The target is an EF-Tu/IF-2/RF-3 family GTPase from Timonella senegalensis.

Target sequence: MGWFTRRKAEAPTVPGVPFVFLVEDLFIITGRGQVFTGKVESGTIAVGQRVNVNVSGHNFPAVVSGLEKFAEKATAASAGEVVGVLLKGLDPEAVPRVTLGSDNYIDASAIKNIQITQA

Starting nanobody, numbered sequentially rather than by an antibody scheme: QVQLVESGGGLVQAGGSLRLSCTASGRTSSINSMAWFRQAPGKEREFLATVYLSSGFTYYMDSVKGRFTISRDKGKNTVYLQMDSLKPEDTAVYYCTARKPGQLGFIYWGQGTQVTVSS

In silico complex, binder last:
């Protein structure tokens, strides 16, 4: 019986424990990328997990590459926890940007409409 | 229209400690987080740590985690950087910075305070 033949799709995902991470802000660290700060509203988010980044109703796939809780690296975070989330593989255009002079901004209304959920 | 004033820099021997402080004034209701950067001679500015003024959430670079602590004085637009176990390679100008919600980078910068760690 050929249970897991090779496919173009990603390896099997962890079965669906739903989670919702509400993004409150983000900033960029040179050499690390974007840090999405916010709160886990429900469920558990974990390093290595495939996720959807929902920006104003559009989903963009990514993988959690890191979690930071109050000065500690973490492998997971659960409902009620405030964390910084690092992602890899996110489309660089997923979050709209505005340049004013030499500064880059994300529209504040766009930030309010960003969630990260299980893929 | 936000002014940042750092204090607390100086000369210290290796293994010693310093506490930097930074007070924001002006239109401070427009900022949501403050941070510390440093710049050693001939090097690019290096992000060290940030704190969110309302929630108290903190994020640190690995290079300083465990030795440096960022904190804020709740209700006063003042942040601190406690630097312990100082090394000669920590010698740099230390900058207090701040950003608005949605700003990808930090737009308000202090004049900097020199920290010199002798061996």

All structures and changes in binding described here are predictions, not measurements.

## Candidate 1: T58W/K100M

For T58W/K100M, the prediction is weaker binding than the starting design, our first reference. Binder T58 in CDR2 only grazes target F70 and A71, and binder K100 in CDR3 grazes target Y105. The variant cannot be placed reliably on the target, and such light contacts do not explain why.

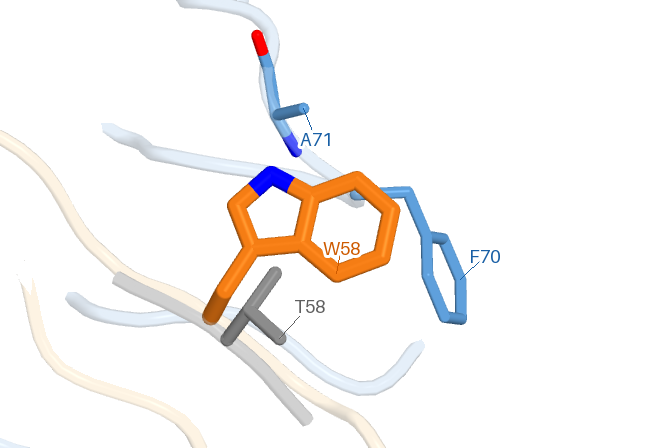
T58W beside target F70 and A71, with the old side chain gray, the new one orange and target residues blue. The close-ups each come from a single predicted structure, whose polar contacts are dashed; the text goes by what most predictions agree on, which may be fewer bonds.

## Candidate 2: L104F

With L104F, the binder's predicted hold on the target is weaker. This CDR3 leucine packs against target L26, I28, R97, N104 and I106, while its backbone hydrogen-bonds to those of I28 and N104. The variant has no dependable pose; perhaps the rigid ring fits this version of the loop less easily.

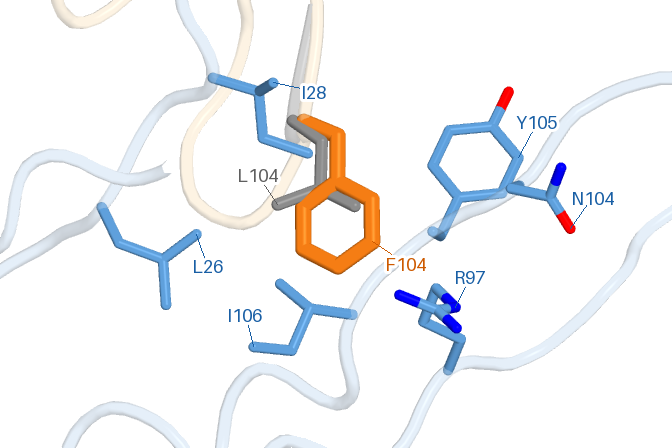
L104F among target L26, I28, R97 and N104 to I106.

## Candidate 3: F57I

Swap in F57I and the nanobody is predicted to bind more weakly. Its CDR2 phenylalanine lies against target T37, V83 and G84. A branched isoleucine may cover that surface less well than a broad ring, although the variant's placement is too uncertain to tell.

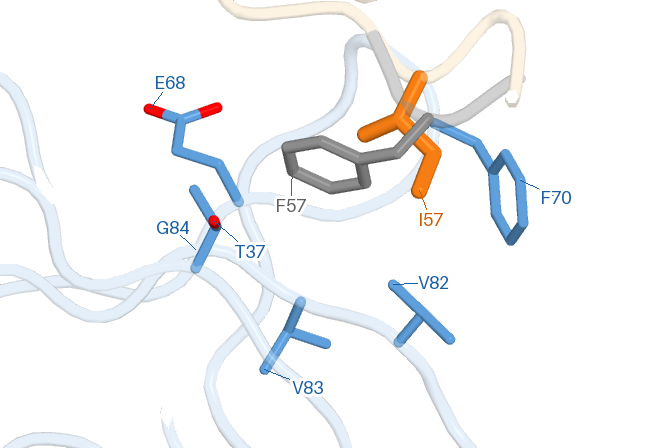
F57I with target T37, E68, F70 and V82 to G84.

## Candidate 4: Y52F/F57Y/P101V

The Y52F/F57Y/P101V variant is predicted to bind far more weakly than the reference. In CDR2, Y52 hydrogen-bonds to target D25 and T37, and phenylalanine lacks the hydroxyl for this. F57Y adds a hydroxyl near target V83, and P101V replaces a CDR3 proline that brushes target D25. No reliable complex emerges, and the lost hydroxyl is only one possible cause.

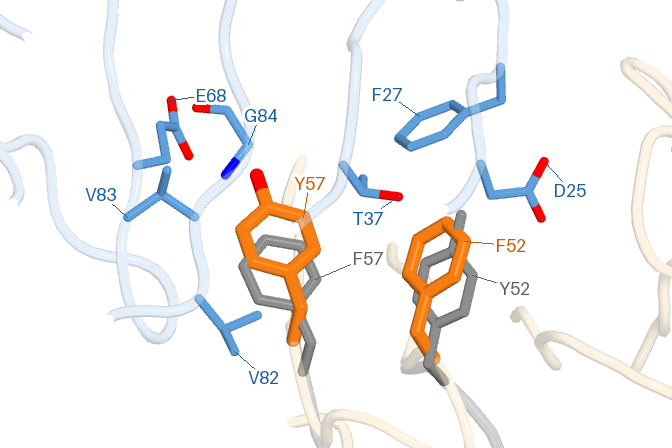
Y52F and F57Y with target D25, F27, T37, E68 and V82 to G84.

## Candidate 5: Y52H/G56F/F57H

For Y52H/G56F/F57H, the computed verdict is worse. Smaller, more polar rings replace the CDR2 aromatics around target T37, and a bulky side chain replaces a glycine that skims target F70. Poorer packing or a strained loop could be responsible, but the binding geometry is unresolved.

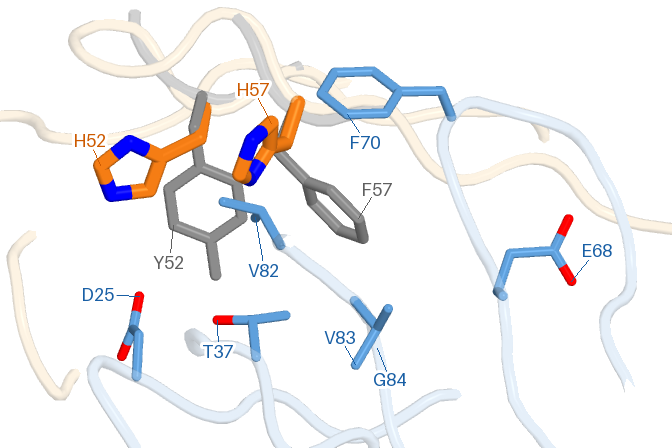
Y52H and F57H, laid onto the reference's pose, near target D25, T37, F70 and V83.

## Candidate 6: Y59F

In the Y59F variant, the modelled hold on the target is stronger. The CDR2 tyrosine packs against target F27, I29, V35 and E68 and hydrogen-bonds to R32. Phenylalanine gives up target F27 and the R32 bond but reaches L86, while binder M61 loses contact with target I29. This largely nonpolar patch seems to suit a ring without a hydroxyl. The variant becomes the reference.

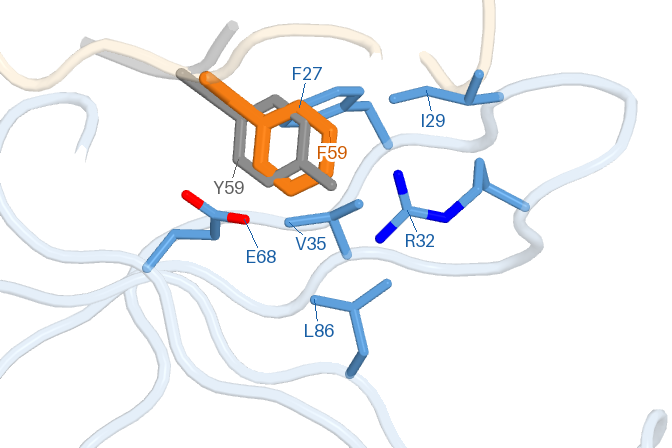
Y59F among target F27, I29, R32, V35, E68 and L86.

## Candidate 7: L104F

Put L104F into the new reference and predicted binding ends up weaker. The ring keeps the leucine's packing partners and adds target V95, but the backbone hydrogen bond to target N104 disappears. In this loop, the extra bulk may come at the expense of backbone pairing.

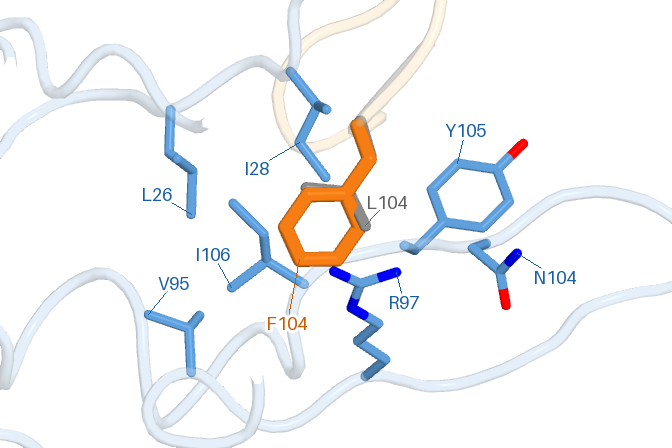
L104F with target L26, I28, V95, R97 and N104 to I106.

## Candidate 8: T58L/G102P/L104V

The T58L/G102P/L104V variant is computed to be a weaker binder than the reference. Binder L58 packs against target F70 and A71 but loses the threonine's hydrogen bond to the A71 backbone. Binder P102, having no backbone NH, loses the bond to target D25. The shorter binder V104 no longer engages target R97, N104 or Y105. Any of these losses could matter.

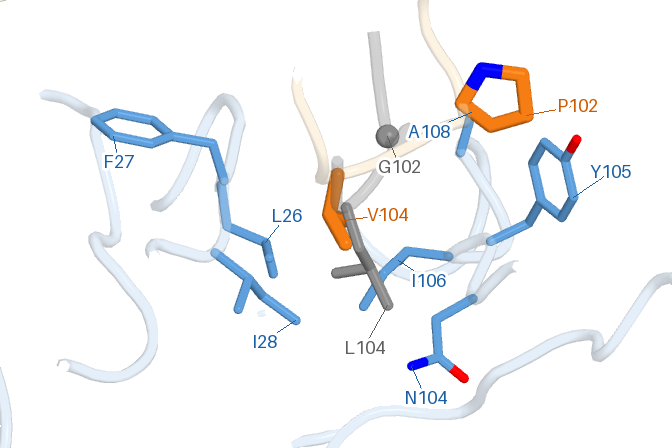
G102P and L104V with target L26 to I28, N104 to I106 and A108.

## Candidate 9: T50D/F59G/I107R

The prediction for T50D/F59G/I107R is far weaker binding, with no trustworthy pose. T50D puts a charge where CDR2 meets target F27, and F59G removes the ring from the patch around target I29. I107R might pair with target D103, which the CDR3 isoleucine touches, but any such benefit is evidently outweighed.

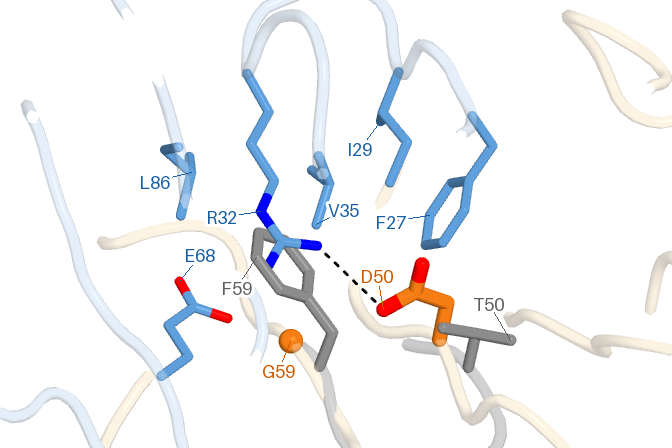
T50D and F59G with target F27, I29, R32, V35, E68 and L86.

## Candidate 10: Y52R/F59V

With Y52R/F59V, the expected hold on the target is far weaker. Arginine could in principle pair with target D25, but it replaces a ring that both packs and hydrogen-bonds there. Valine offers less surface to target I29, V35 and L86. Without a credible complex, either lost ring may be responsible.

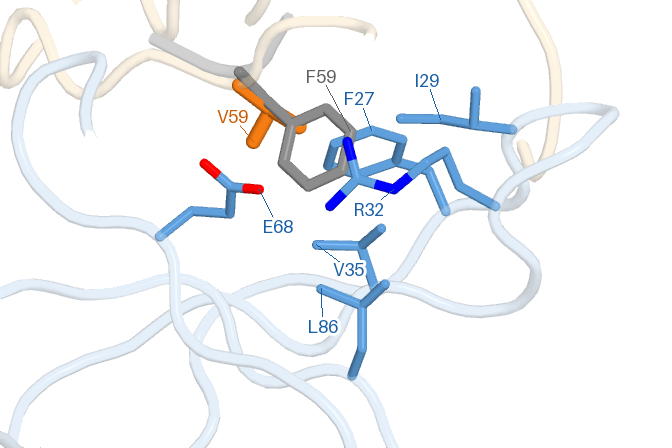
F59V with target F27, I29, R32, V35, E68 and L86.

## Candidate 11: G105N

Swap in G105N and the nanobody is predicted to bind about as well as the reference. The CDR3 glycine has no steady target contact. Asparagine just reaches target I28, while binder G102 loses its backbone bond to target D25. The edit is not carried forward from this candidate.

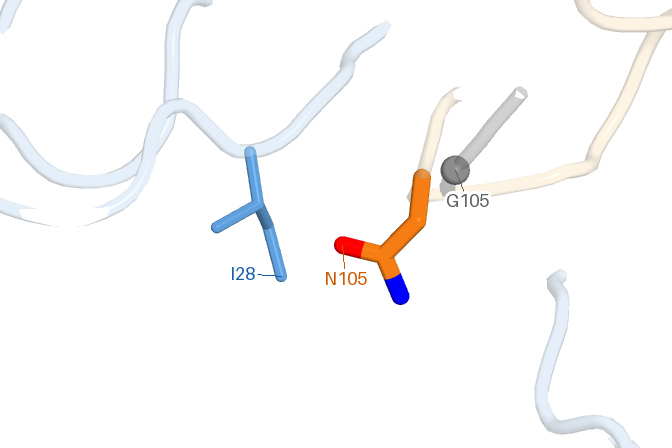
G105N beside target I28.

## Candidate 12: Y52V/K100V/L104M

The Y52V/K100V/L104M variant is modelled as a far weaker binder than the reference. Valine cannot make the hydrogen bonds of binder Y52 to target D25 and T37. K100V shortens a side chain now resting on target Y105, and L104M puts a more flexible one against target L26 and I28. The pose is uncertain, and the effects cannot be separated.

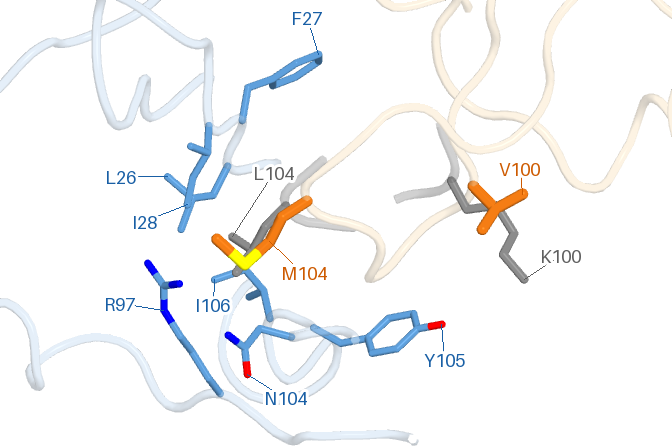
K100V and L104M with target L26 to I28, R97 and N104 to I106.

## Candidate 13: F57W/R99K/P101G

For F57W/R99K/P101G, the computed verdict is better. Binder W57 keeps target T37, V82, V83 and G84, adds F27 and F70, and hydrogen-bonds to the E68 backbone. In CDR3, K99 preserves the salt bridge to target D25 but loses the arginine's bond to the L26 backbone, and binder G101 stays peripheral. Binder T58 gains backbone pairing with target A71, while binder F59 loses target V35 and L86.

The indole, with its wider face and NH donor, is a plausible source of the gain, though it is not tested alone. All three edits enter the reference.

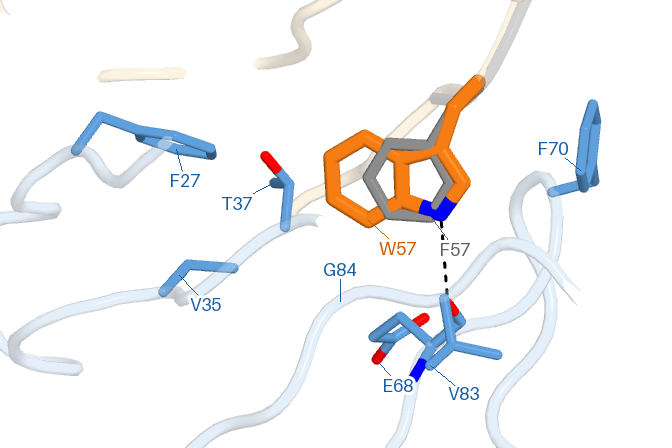
F57W among target F27, V35, T37, E68, F70, V83 and G84.

## Candidate 14: Y52M/F106L

In the Y52M/F106L variant, the predicted grip is weaker. Binder M52 still packs against target D25 and F27, but loses T37 and the hydrogen bond to D25. In CDR3, L106 loses the phenylalanine's faint contact with target F27. Binder W57 trades target F70 for V35, and CDR3 loses backbone bonds to target I28 and I106. One or both replaced rings may therefore help position their neighbours.

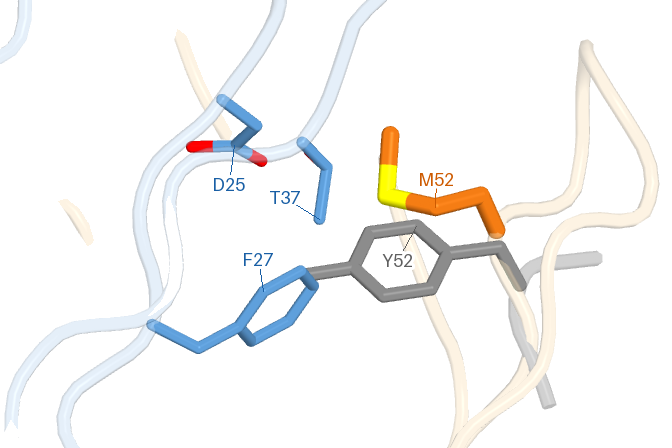
Y52M with target D25, F27 and T37.

## Candidate 15: W57T/F59Y/Q103E

Introduce W57T/F59Y/Q103E and predicted binding ends up far weaker. Threonine cannot span the tryptophan's patch, and F59Y restores a hydroxyl disfavored earlier. Q103E places a negative charge where CDR3 rests on target Y105. Each could contribute, but no reliable structure shows how.

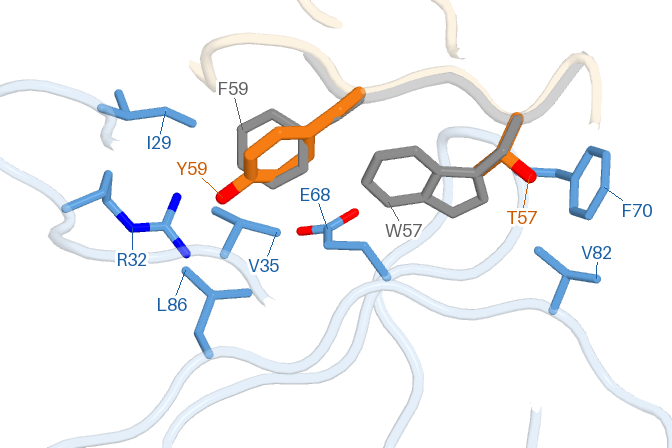
W57T and F59Y, laid onto the reference's pose, near target I29, R32, V35, E68, F70, V82 and L86.

## Candidate 16: G105N/F106Y

The G105N/F106Y variant is predicted to bind more strongly than the reference. Binder N105 lightly touches target I28 and N104, and binder Y106 grazes target F27 as the phenylalanine does. These contacts do not explain the gain. G105N alone makes little difference in an earlier background, which hints at the tyrosine or the combination. Both edits are kept.

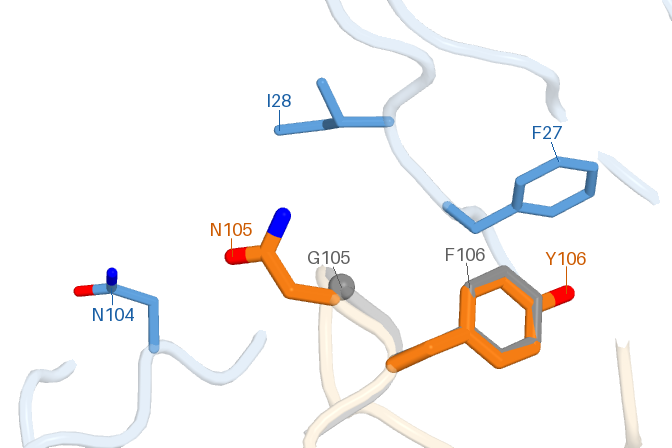
G105N and F106Y with target F27, I28 and N104.

## Candidate 17: S33A/G101L/L104F

For S33A/G101L/L104F, the prediction is stronger binding. Binder position 33 in CDR1 has no steady target contact before or after. Binder L101 packs against target D25, A108 and I111, where glycine only skims D25. Binder F104 keeps the leucine's contacts, this time including the backbone bond to target N104, and binder Y106 settles against target F27.

Since L104F alone is unfavorable in earlier backgrounds, the new packing at binder position 101 may supply the gain, or the altered loop may accommodate the ring better. All three edits are kept.

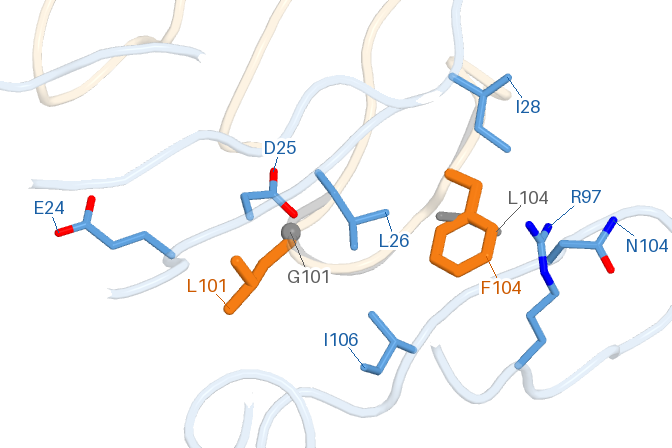
G101L and L104F with target E24 to L26, I28, R97, N104 and I106.

## The resulting design

Candidate 17 is the best overall. It carries S33A/F57W/Y59F/R99K/P101L/L104F/G105N/F106Y, has a confidently modelled interface, and is predicted to bind far better than the starting nanobody.

Final sequence: QVQLVESGGGLVQAGGSLRLSCTASGRTSSINAMAWFRQAPGKEREFLATVYLSSGWTFYMDSVKGRFTISRDKGKNTVYLQMDSLKPEDTAVYYCTAKKLGQFNYIYWGQGTQVTVSS

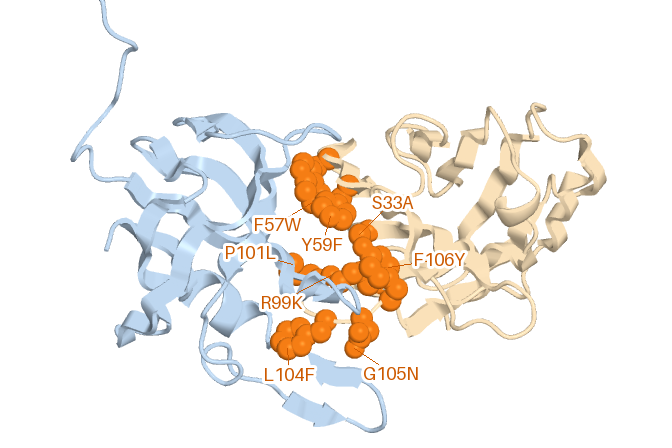
The final complex, with the target pale blue, the binder pale orange and side chains that differ from the start as orange spheres.

## What the target favors

In CDR2, the predictions favor aromatic side chains against the target's strands: a tyrosine at 52 that hydrogen-bonds to target D25, a broad tryptophan at 57, and a phenylalanine at 59 beside target I29. Of the retained edits, only Y59F shows a benefit on its own.

In CDR3, the favored design has a positive charge at 99 for target D25, a leucine at 101 reaching target A108 and I111, and a tyrosine at 106 against target F27. Binder G102 and a large hydrophobic residue at 104 pair their backbones with target I28, N104 and I106. The framework adds salt bridges, untested by edits, from D62 to target K73 and from K65 to target E68.

The predictions argue against replacing binder Y52, shrinking the rings at 57 or 59, placing a charge at 50, or disturbing CDR3's backbone bonds, although most of this evidence comes from combined edits. Phenylalanine at binder position 104 calls for care: it appears in a favored design only where the backbone pairing survives.